The target is FlhC from Chromatiaceae, a transcriptional activator of flagellar genes. Its site combines a largely hydrophobic helical surface, including Leu75, Val78, Val79, Leu104 and Leu108, with a strand-and-loop stretch from Cys142 to Pro145 and a helix bearing Leu159 and Tyr163.

Target sequence: MPDPHLARHDAETLALALLRHGARVGVVHWATGLKSTVLAGWYRQLHGRAPPRGPLPDSAGSMIRTRTEHAAASLFGVVYAEHRRDGALGRMIDPQGLVRAYELYLALIDGPHAGVLGINQAWIVARDLRAGLAAIAWCPSCEAPYIAMRDAILIGCPLCALYARAGGRVSPRRAGHSDATSR

The binder is a 64-residue minibinder that meets this site with two helices.

Starting binder sequence: QDEDEAALRRAMEELRGYVAEILNADDDDDDGDDDEEEHRAWARRYRPALDRFMDSYEKWEAAQ

The two are predicted to dock like this:
Amino acid sequence: MPDPHLARHDAETLALALLRHGARVGVVHWATGLKSTVLAGWYRQLHGRAPPRGPLPDSAGSMIRTRTEHAAASLFGVVYAEHRRDGALGRMIDPQGLVRAYELYLALIDGPHAGVLGINQAWIVARDLRAGLAAIAWCPSCEAPYIAMRDAILIGCPLCALYARAGGRVSPRRAGHSDATSR
Amino acid sequence: QDEDEAALRRAMEELRGYVAEILNADDDDDDGDDDEEEHRAWARRYRPALDRFMDSYEKWEAAQ
């Protein structure tokens, strides 16, 4: 039997990590078992405002509406799926793995300033990967991994789509790739 | 362990650069067709950086 003091401490540590990232009280309650009233109070202490209410999106496919969002979700999803302890999609959403992958994602995207994928959206991606409503795919053109989502607004590789959306235009001061197109 | 963490940080910094390129591209004048060679050149750098990050994280995690 795990030590109940250690289990409580671990649950509280996980809860604070999720709340600090802005996770909905319902998500944190699901992940930790801690009472929603306690979690709401901690949210207020951390953020200076009441926790947001309202439903989470039904699916990653309906939630992700821009190519930038799809690329961000793909980076998170690839990191999460590759580094989950129980292999692809395991049994349950791994809340510790979710927090680890989200923090790696933030480090890769420049954290809150990149702000494109919040922790609640990352939760939906992880949930859909577990349920088989999303899967890791590899782009046949650029070979980069991305998430493919059932019933998605956006279909296909977001990295290729971002090049096409920018219209093939590449500003030399913004793009780090070949200068051949900037003549 | 400290070496593994340092390697992970370096791999993260490299990958972060390629991620910033694609996510922060400005809207400039559009020719409608992206240069396939230009896209492939970016992808040739992005994919190994992603792989190095994944490998570095796996090594760091295994050493925990």
């Amino acid at each position: 039997m795990p030590d109940p003091h250690l289990a409580r401490h671990d649950a509280e540590t996980l809860a604070l990590a999720l709340l600090r990232h802005g996770a909905r009280v319902g998500v944190v309650h699901w992940a930790t078992g801690l009472k929603s009233t306690v979690l709401a109070g901690w949210y207020r202490q951390l953020h200076g405002r009441a926790p947001p209410r309202g439903p989470l999106p039904d699916s990653a496919g309906s939630m992700i509406r821009t190519r930038t969002e799809h690329a961000a979700a793909s980076l998170f999803g690839v990191v999460y799926a590759e580094h989950r302890r129980d292999g692809a999609l395991g049994r349950m959403i791994d809340p510790q793995g979710l927090v680890r992958a989200y923090e790696l994602y933030l480090a890769l995207i420049d954290g809150p300033h990149a702000g494109v994928l919040g922790i609640n959206q990352a939760w939906i991606v992880a949930r859909d990967l577990r349920a088989g409503l999303a899967a890791i795919a590899w782009c046949p053109s650029c070979e980069a991994p991305y998430i493919a989502m059932r019933d998605a607004i956006l279909i296909g590789c977001p990295l290729c789509a971002l090049y096409a959306r920018a219209g093939g235009r590449v500003s030399p001061r913004r793009a780090g790739h070949s200068d051949a197109t900037s003549r | 362990q400290d070496e593994d963490e340092a390697a992970l940080r370096r791999a993260m910094e490299e990958l972060r650069g390629y991620v910033a390129e694609i996510l922060n591209a400005d809207d400039d004048d559009d020719d409608g067709d992206d240069d396939e060679e230009e896209h492939r050149a970016w992808a040739r750098r992005y994919r190994p950086a992603l792989d190095r990050f994944m490998d570095s994280y796996e090594k760091w995690e295994a050493a925990q």

Every structure here is computed, and so is every verdict on whether binding rises, falls or holds; nothing is measured. All mutations are in the binder, and each mutant is compared with the template, the best design up to that point.

## R16Y and D26W

In the binder's first helix, Arg16 lies against the target's Leu108 and forms a salt bridge with Asp110, while Asp26, in a loop, has no stable contact. Is a colleague right to expect poorer binding from R16Y with D26W?

Yes, predicted binding is far poorer, and the mutant finds no reliable placement. Tyrosine cannot keep the salt bridge and tryptophan adds bulk to the loop, but their effects cannot be separated.

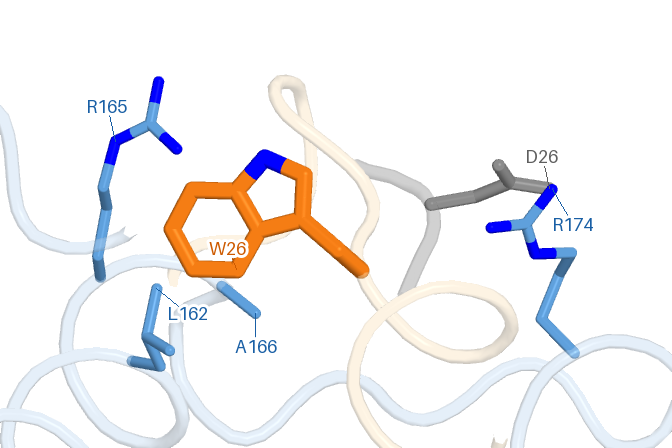
D26W overlaid on the earlier pose near target Leu162, Arg165, Ala166 and Arg174, with the old side chain gray, the new one orange and target residues blue. Dashes in these pictures mark polar contacts in a single prediction; only those that persist from model to model count as bonds in the text.

## D34P and Y46V

In the binder's second helix, Asp34 makes no lasting contact and Tyr46 rests on the target's Ala144 and Leu159. In which direction do D34P and Y46V move predicted binding?

Steeply downward, with no dependable model of the complex. Proline can disrupt a helix, and valine lacks the reach of a tyrosine ring, so either could be responsible.

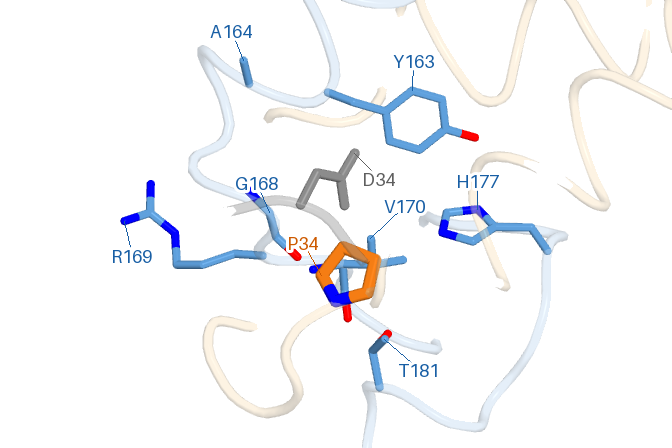
D34P overlaid on the earlier pose near target Tyr163, Ala164 and Arg169.

## A43Y

Binder Ala43, in the second helix, sits against the target's Cys142. Does A43Y push the modelled affinity up or down?

Down, by a wide margin, and no convincing bound arrangement emerges. The helix probably passes too close to Cys142 to admit an aromatic ring.

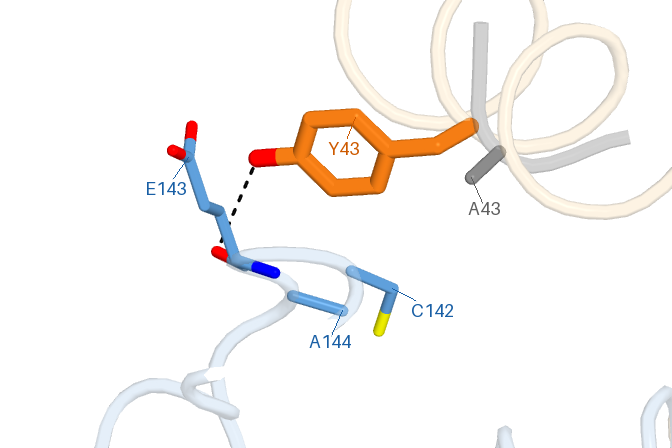
A43Y beside target Cys142, Glu143 and Ala144.

## H39Y and Y57M

Along the binder's second helix, His39 touches the target's Cys160 and Tyr163, and Tyr57 touches His83 and Leu104. Is it true that H39Y with Y57M binds more poorly than the template?

Yes, according to the prediction. Tyr39 adds Cys142 and a hydrogen bond to the Cys160 backbone, and Met57 adds Val79. However, the binder shifts, and its Arg47 trades a salt bridge with target Glu143 for a hydrogen bond to that residue's backbone. Extra contacts need not mean a better fit, though neither mutation can be blamed individually.

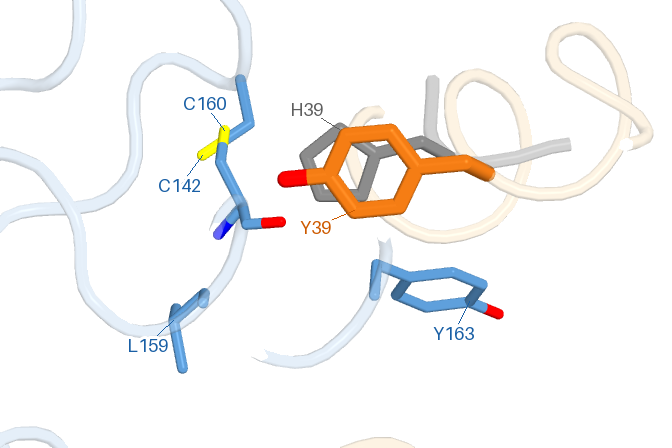
H39Y among target Cys142, Leu159, Cys160 and Tyr163.

## Y57L

Binder Tyr57 lies on the target's His83 and Leu104. Which way does binding go with Y57L alone?

There is no clear change in the prediction, and the template stays. Leucine keeps both partners, although the binder moves and Arg47 again swaps its salt bridge for a backbone hydrogen bond. A sizeable hydrophobic side chain seems sufficient here, without the ring or hydroxyl.

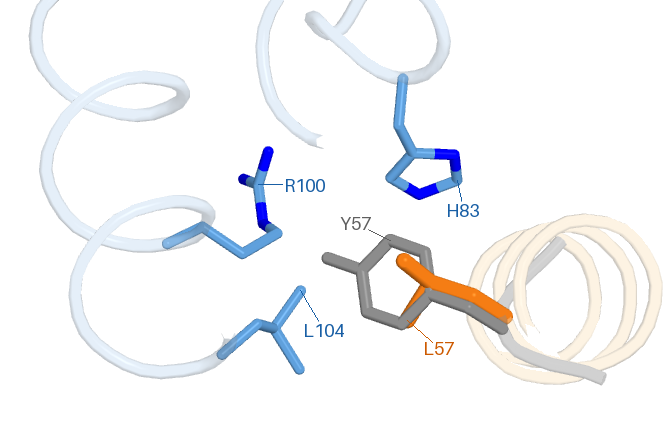
Y57L near target His83, Arg100 and Leu104.

## E21N and Y57A

Glu21, in the binder's first helix, has no steady partner, whereas Tyr57 covers target His83 and Leu104. Would E21N with Y57A raise or lower affinity?

The pair is predicted to lower it greatly, leaving the binder's placement uncertain. Alanine probably gives up the packing that leucine preserves, but asparagine also suits helices poorly and may contribute.

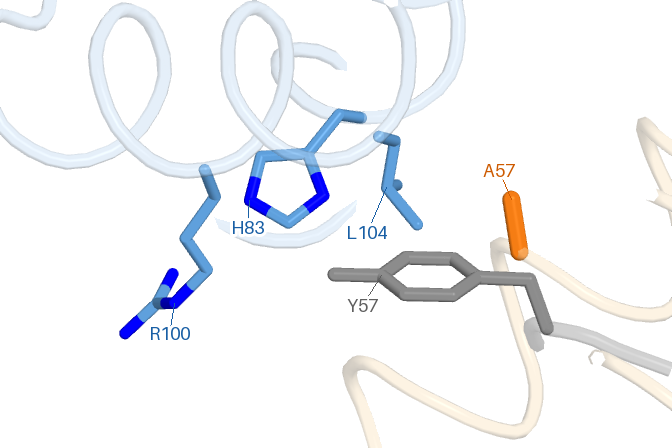
Y57A near target His83, Arg100 and Leu104.

## D26E and F53Y

The binder's loop residue Asp26 makes no regular contact, while Phe53, in the second helix, nestles against target Val79, Leu104 and Leu108. Should a colleague expect weaker binding from D26E with F53Y?

Yes, much weaker in the model. Glu26 finds no partner, Tyr53 loses Val79, and the binder shifts, with its Met12 leaving Leu108 and its Met54 leaving Val78. A hydroxyl in this hydrophobic patch is the likelier cause, though it is not tested alone.

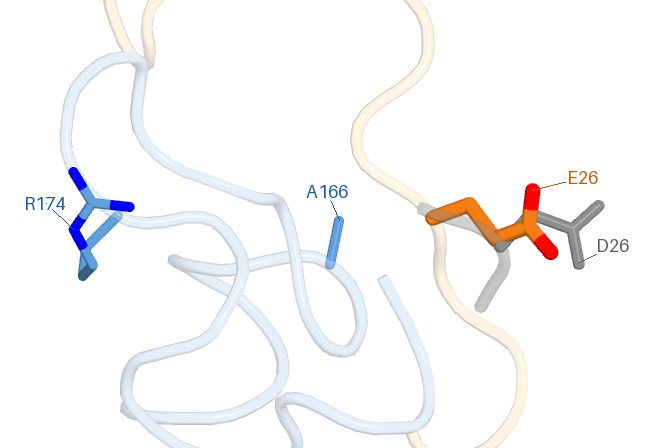
D26E near target Ala166 and Arg174.

## R47H

Binder Arg47, in the second helix, leans on the target's Glu143 and forms a salt bridge with it. What direction does binding take with R47H?

Neither direction: computed binding is comparable, and the template is kept. His47 hydrogen-bonds to the Glu143 backbone instead, and target Tyr163 exchanges contact with binder Trp42 for contact with Asp35. The charge pair appears dispensable, perhaps because another polar contact replaces it.

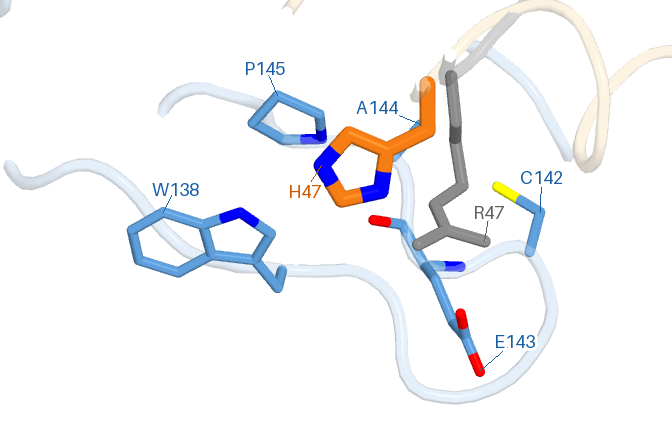
R47H beside target Trp138 and the stretch from Cys142 to Pro145.

## D35S

Asp35, early in the binder's second helix, has no persistent contact with the target. Does D35S send affinity up or down?

Up, in the prediction, and this mutant becomes the template. The binder repositions, the backbone of Ser35 hydrogen-bonds to target Tyr163, and Arg47 gains a hydrogen bond to the Glu143 backbone. Since the serine hydroxyl is not the link, the benefit may come from removing a charge in a very acidic stretch and letting the helix settle differently.

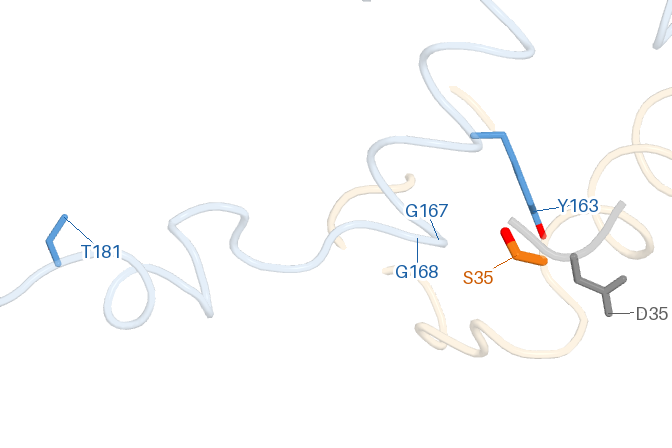
D35S near target Tyr163, Gly167 and Gly168.

## Y46L

Binder Tyr46 spans the target's Ala144 and Leu159. Is a colleague correct that Y46L binds less well than the new template?

Yes, the predicted loss is large, and no trustworthy pose remains. Leucine is hydrophobic but shorter and not flat, which suggests that this spot needs the ring's shape or reach. The earlier mutant with valine here fits that reading.

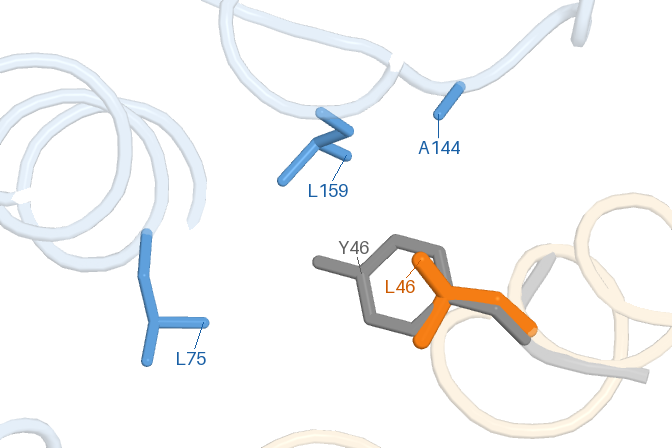
Y46L overlaid on the earlier pose near target Leu75, Ala144 and Leu159.

## H39V

In this template, binder His39 touches target Leu159, Cys160 and Tyr163. Which way does H39V take binding?

Sharply downward, as computed. Val39 retains only Tyr163 and the binder shifts; a new salt bridge from binder Asp31 to target Arg174 does not compensate. Valine is probably too short to fill this space, and its branching is unfavorable in a helix.

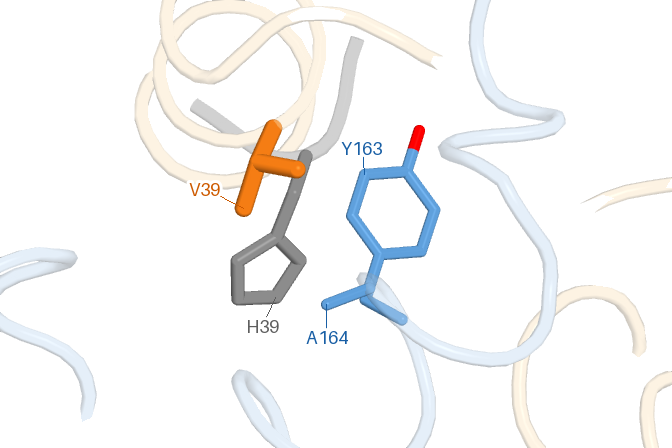
H39V near target Tyr163 and Ala164, with the old binder overlaid on the new pose.

## L23F and D31A

Leu23, in the binder's first helix, contacts target Ile109 and His113, with a backbone hydrogen bond to the latter. Asp31, in the loop, only grazes Gly167. Do L23F and D31A push affinity up or down?

Neither, the prediction suggests, so they are not carried forward. Phe23 reaches Thr68, Ala71 and Ala72 as well as the old partners, but the hydrogen bond is gone, and Ala31 has no stable contact. There seems to be room for a ring, with gains and losses possibly cancelling.

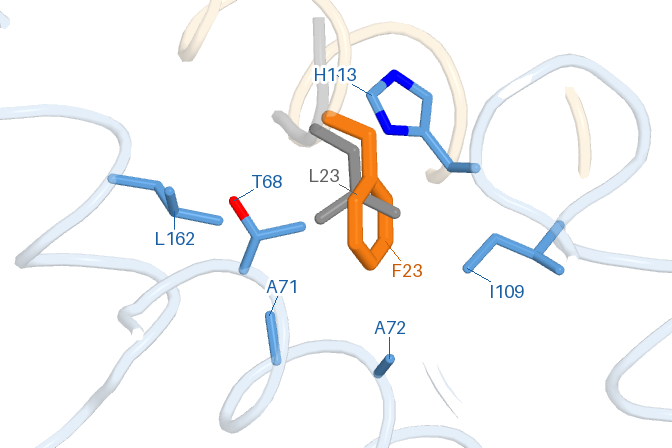
L23F among target Thr68, Ala71, Ala72, Ile109 and His113.

## H39F

Binder His39 lies against target Leu159, Cys160 and Tyr163. Is it true that H39F weakens binding?

Yes, predicted binding is poorer. Phe39 keeps those partners and adds Cys142, yet the binder shifts and its Arg16 loses the salt bridge with target Asp110. The larger ring may fit locally at some cost to how the rest of the binder sits.

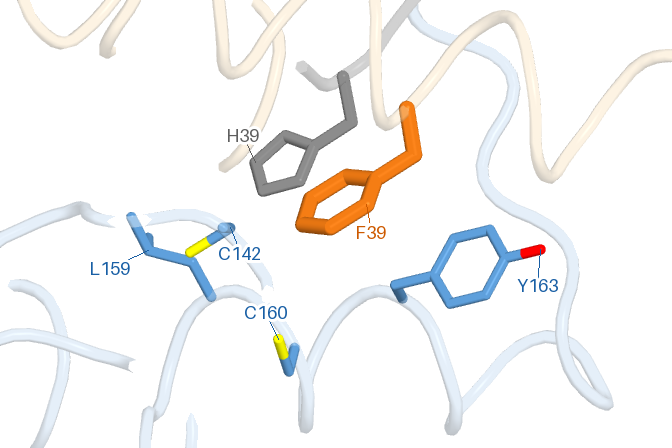
H39F among target Cys142, Leu159, Cys160 and Tyr163.

## H39F and M54F

Binder His39 has those same partners, and Met54, farther along the helix, touches target Val78, Val79, Glu82 and His83. In which direction do H39F and M54F together move binding?

Upward: predicted binding improves, and both mutations enter the template. Phe39 again adds Cys142 and the Arg16 salt bridge is again lost, but the binder holds its position. Phe54 has the same partners as methionine, so its rigid ring may simply fill the space better. Because H39F alone is unfavorable, M54F makes the difference, although whether it needs Phe39 is unknown.

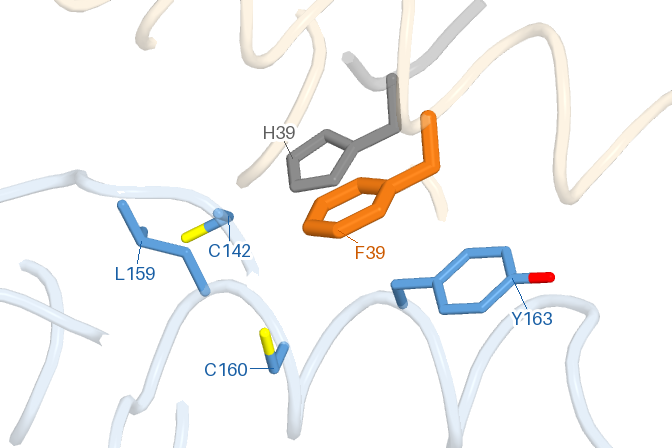
H39F in the double mutant, among target Cys142, Leu159, Cys160 and Tyr163.

## A43V

Binder Ala43 still sits against target Cys142. Would A43V move affinity up or down?

Far down, in the model. Val43 keeps Cys142, but the binder is displaced: its Trp42 loses target Leu159, while Phe39 picks up Val170. As with tyrosine here, added bulk seems to pry the helix from a close fit.

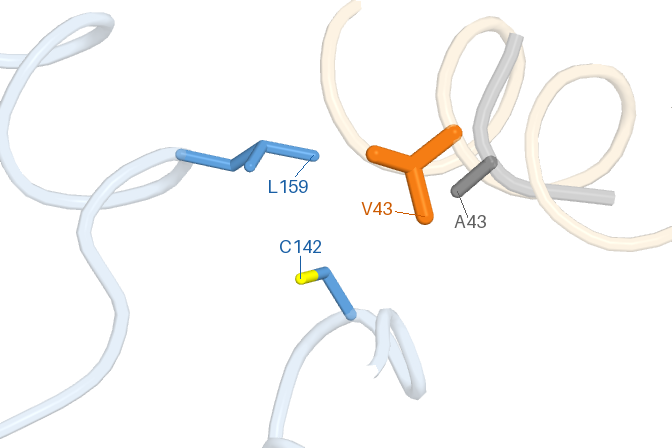
A43V beside target Cys142 and Leu159.

## A20S and F54M

Ala20, in the binder's first helix, touches target Asp110, and Phe54 covers Val78, Val79, Glu82 and His83. Is a colleague right to expect poorer binding from A20S with F54M?

Yes, the computed drop is large. Ser20 lets go of Asp110, Met54 misses Val78, which binder Leu50 now touches, and binder Arg40 loses its hydrogen bond to the target's Ser141 backbone. Undoing M54F probably explains part of this, but serine may add to the damage.

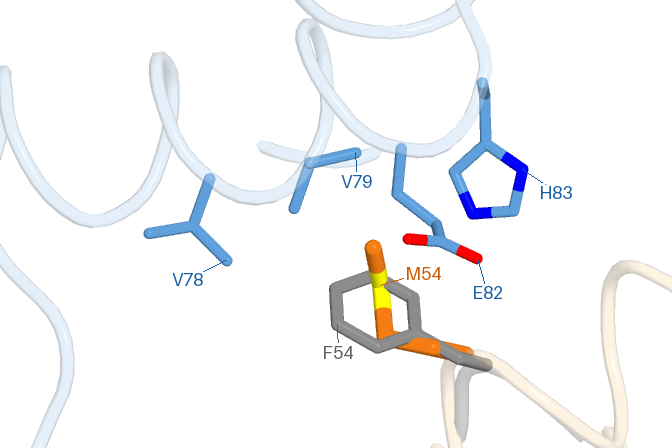
F54M beside target Val78, Val79, Glu82 and His83.

## F54W

Binder Phe54 rests on target Val78, Val79, Glu82 and His83. What is the direction of any change with F54W?

Downward, and predicted binding deteriorates greatly. Trp54 loses Val78, and binder Arg47 loses its hydrogen bond to the Glu143 backbone. The larger ring system probably cannot seat itself as phenylalanine does.

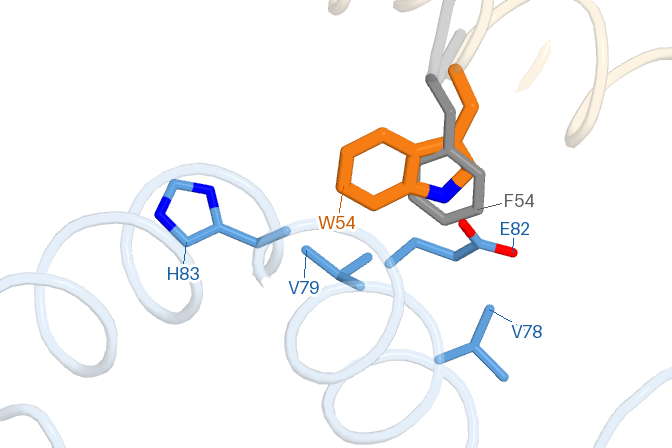
F54W beside target Val78, Val79, Glu82 and His83.

## What the target wants from a binder

The best design carries D35S, H39F and M54F. It has a confidently modelled interface and is predicted to bind better than the starting design.

Final binder sequence: QDEDEAALRRAMEELRGYVAEILNADDDDDDGDDSEEEFRAWARRYRPALDRFFDSYEKWEAAQ

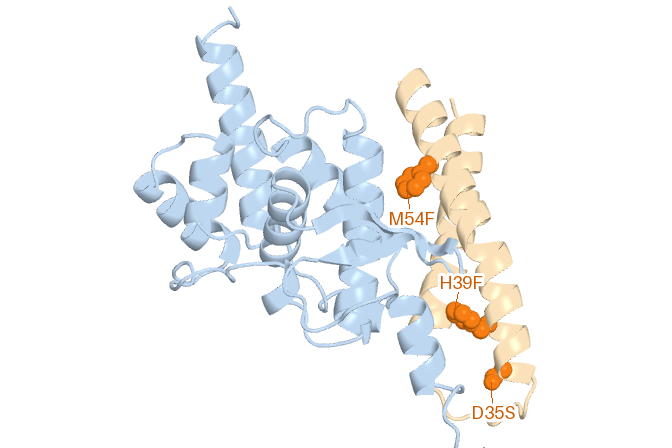
The whole final complex, with the target pale blue, the binder pale orange and side chains that differ from the start as orange spheres.

The predictions favor closely fitted hydrophobic side chains along the binder's second helix: Tyr46 on target Ala144 and Leu159, a small Ala43 against Cys142, and Phe54 on Val78, Val79, Glu82 and His83. Position 39 suits a ring, though phenylalanine is favored only alongside Phe54. Phe53 on Leu104 and Leu108 is probably best kept nonpolar, position 57 accepts tyrosine or leucine, and serine is preferred to aspartate at 35.

In the first helix, binder Met12, Leu15, Val19, Ile22 and Leu23 cover target Leu108, Leu75, Ile109, Leu159 and Leu162, though none is tested singly. The salt bridges from binder positions 16 and 47 appear expendable.

The predictions argue against enlarging position 43, replacing the ring at 46 or 39 with a shorter aliphatic side chain, and putting tryptophan at 54. Throughout, they favor side chains that fit over those that merely touch more of the target.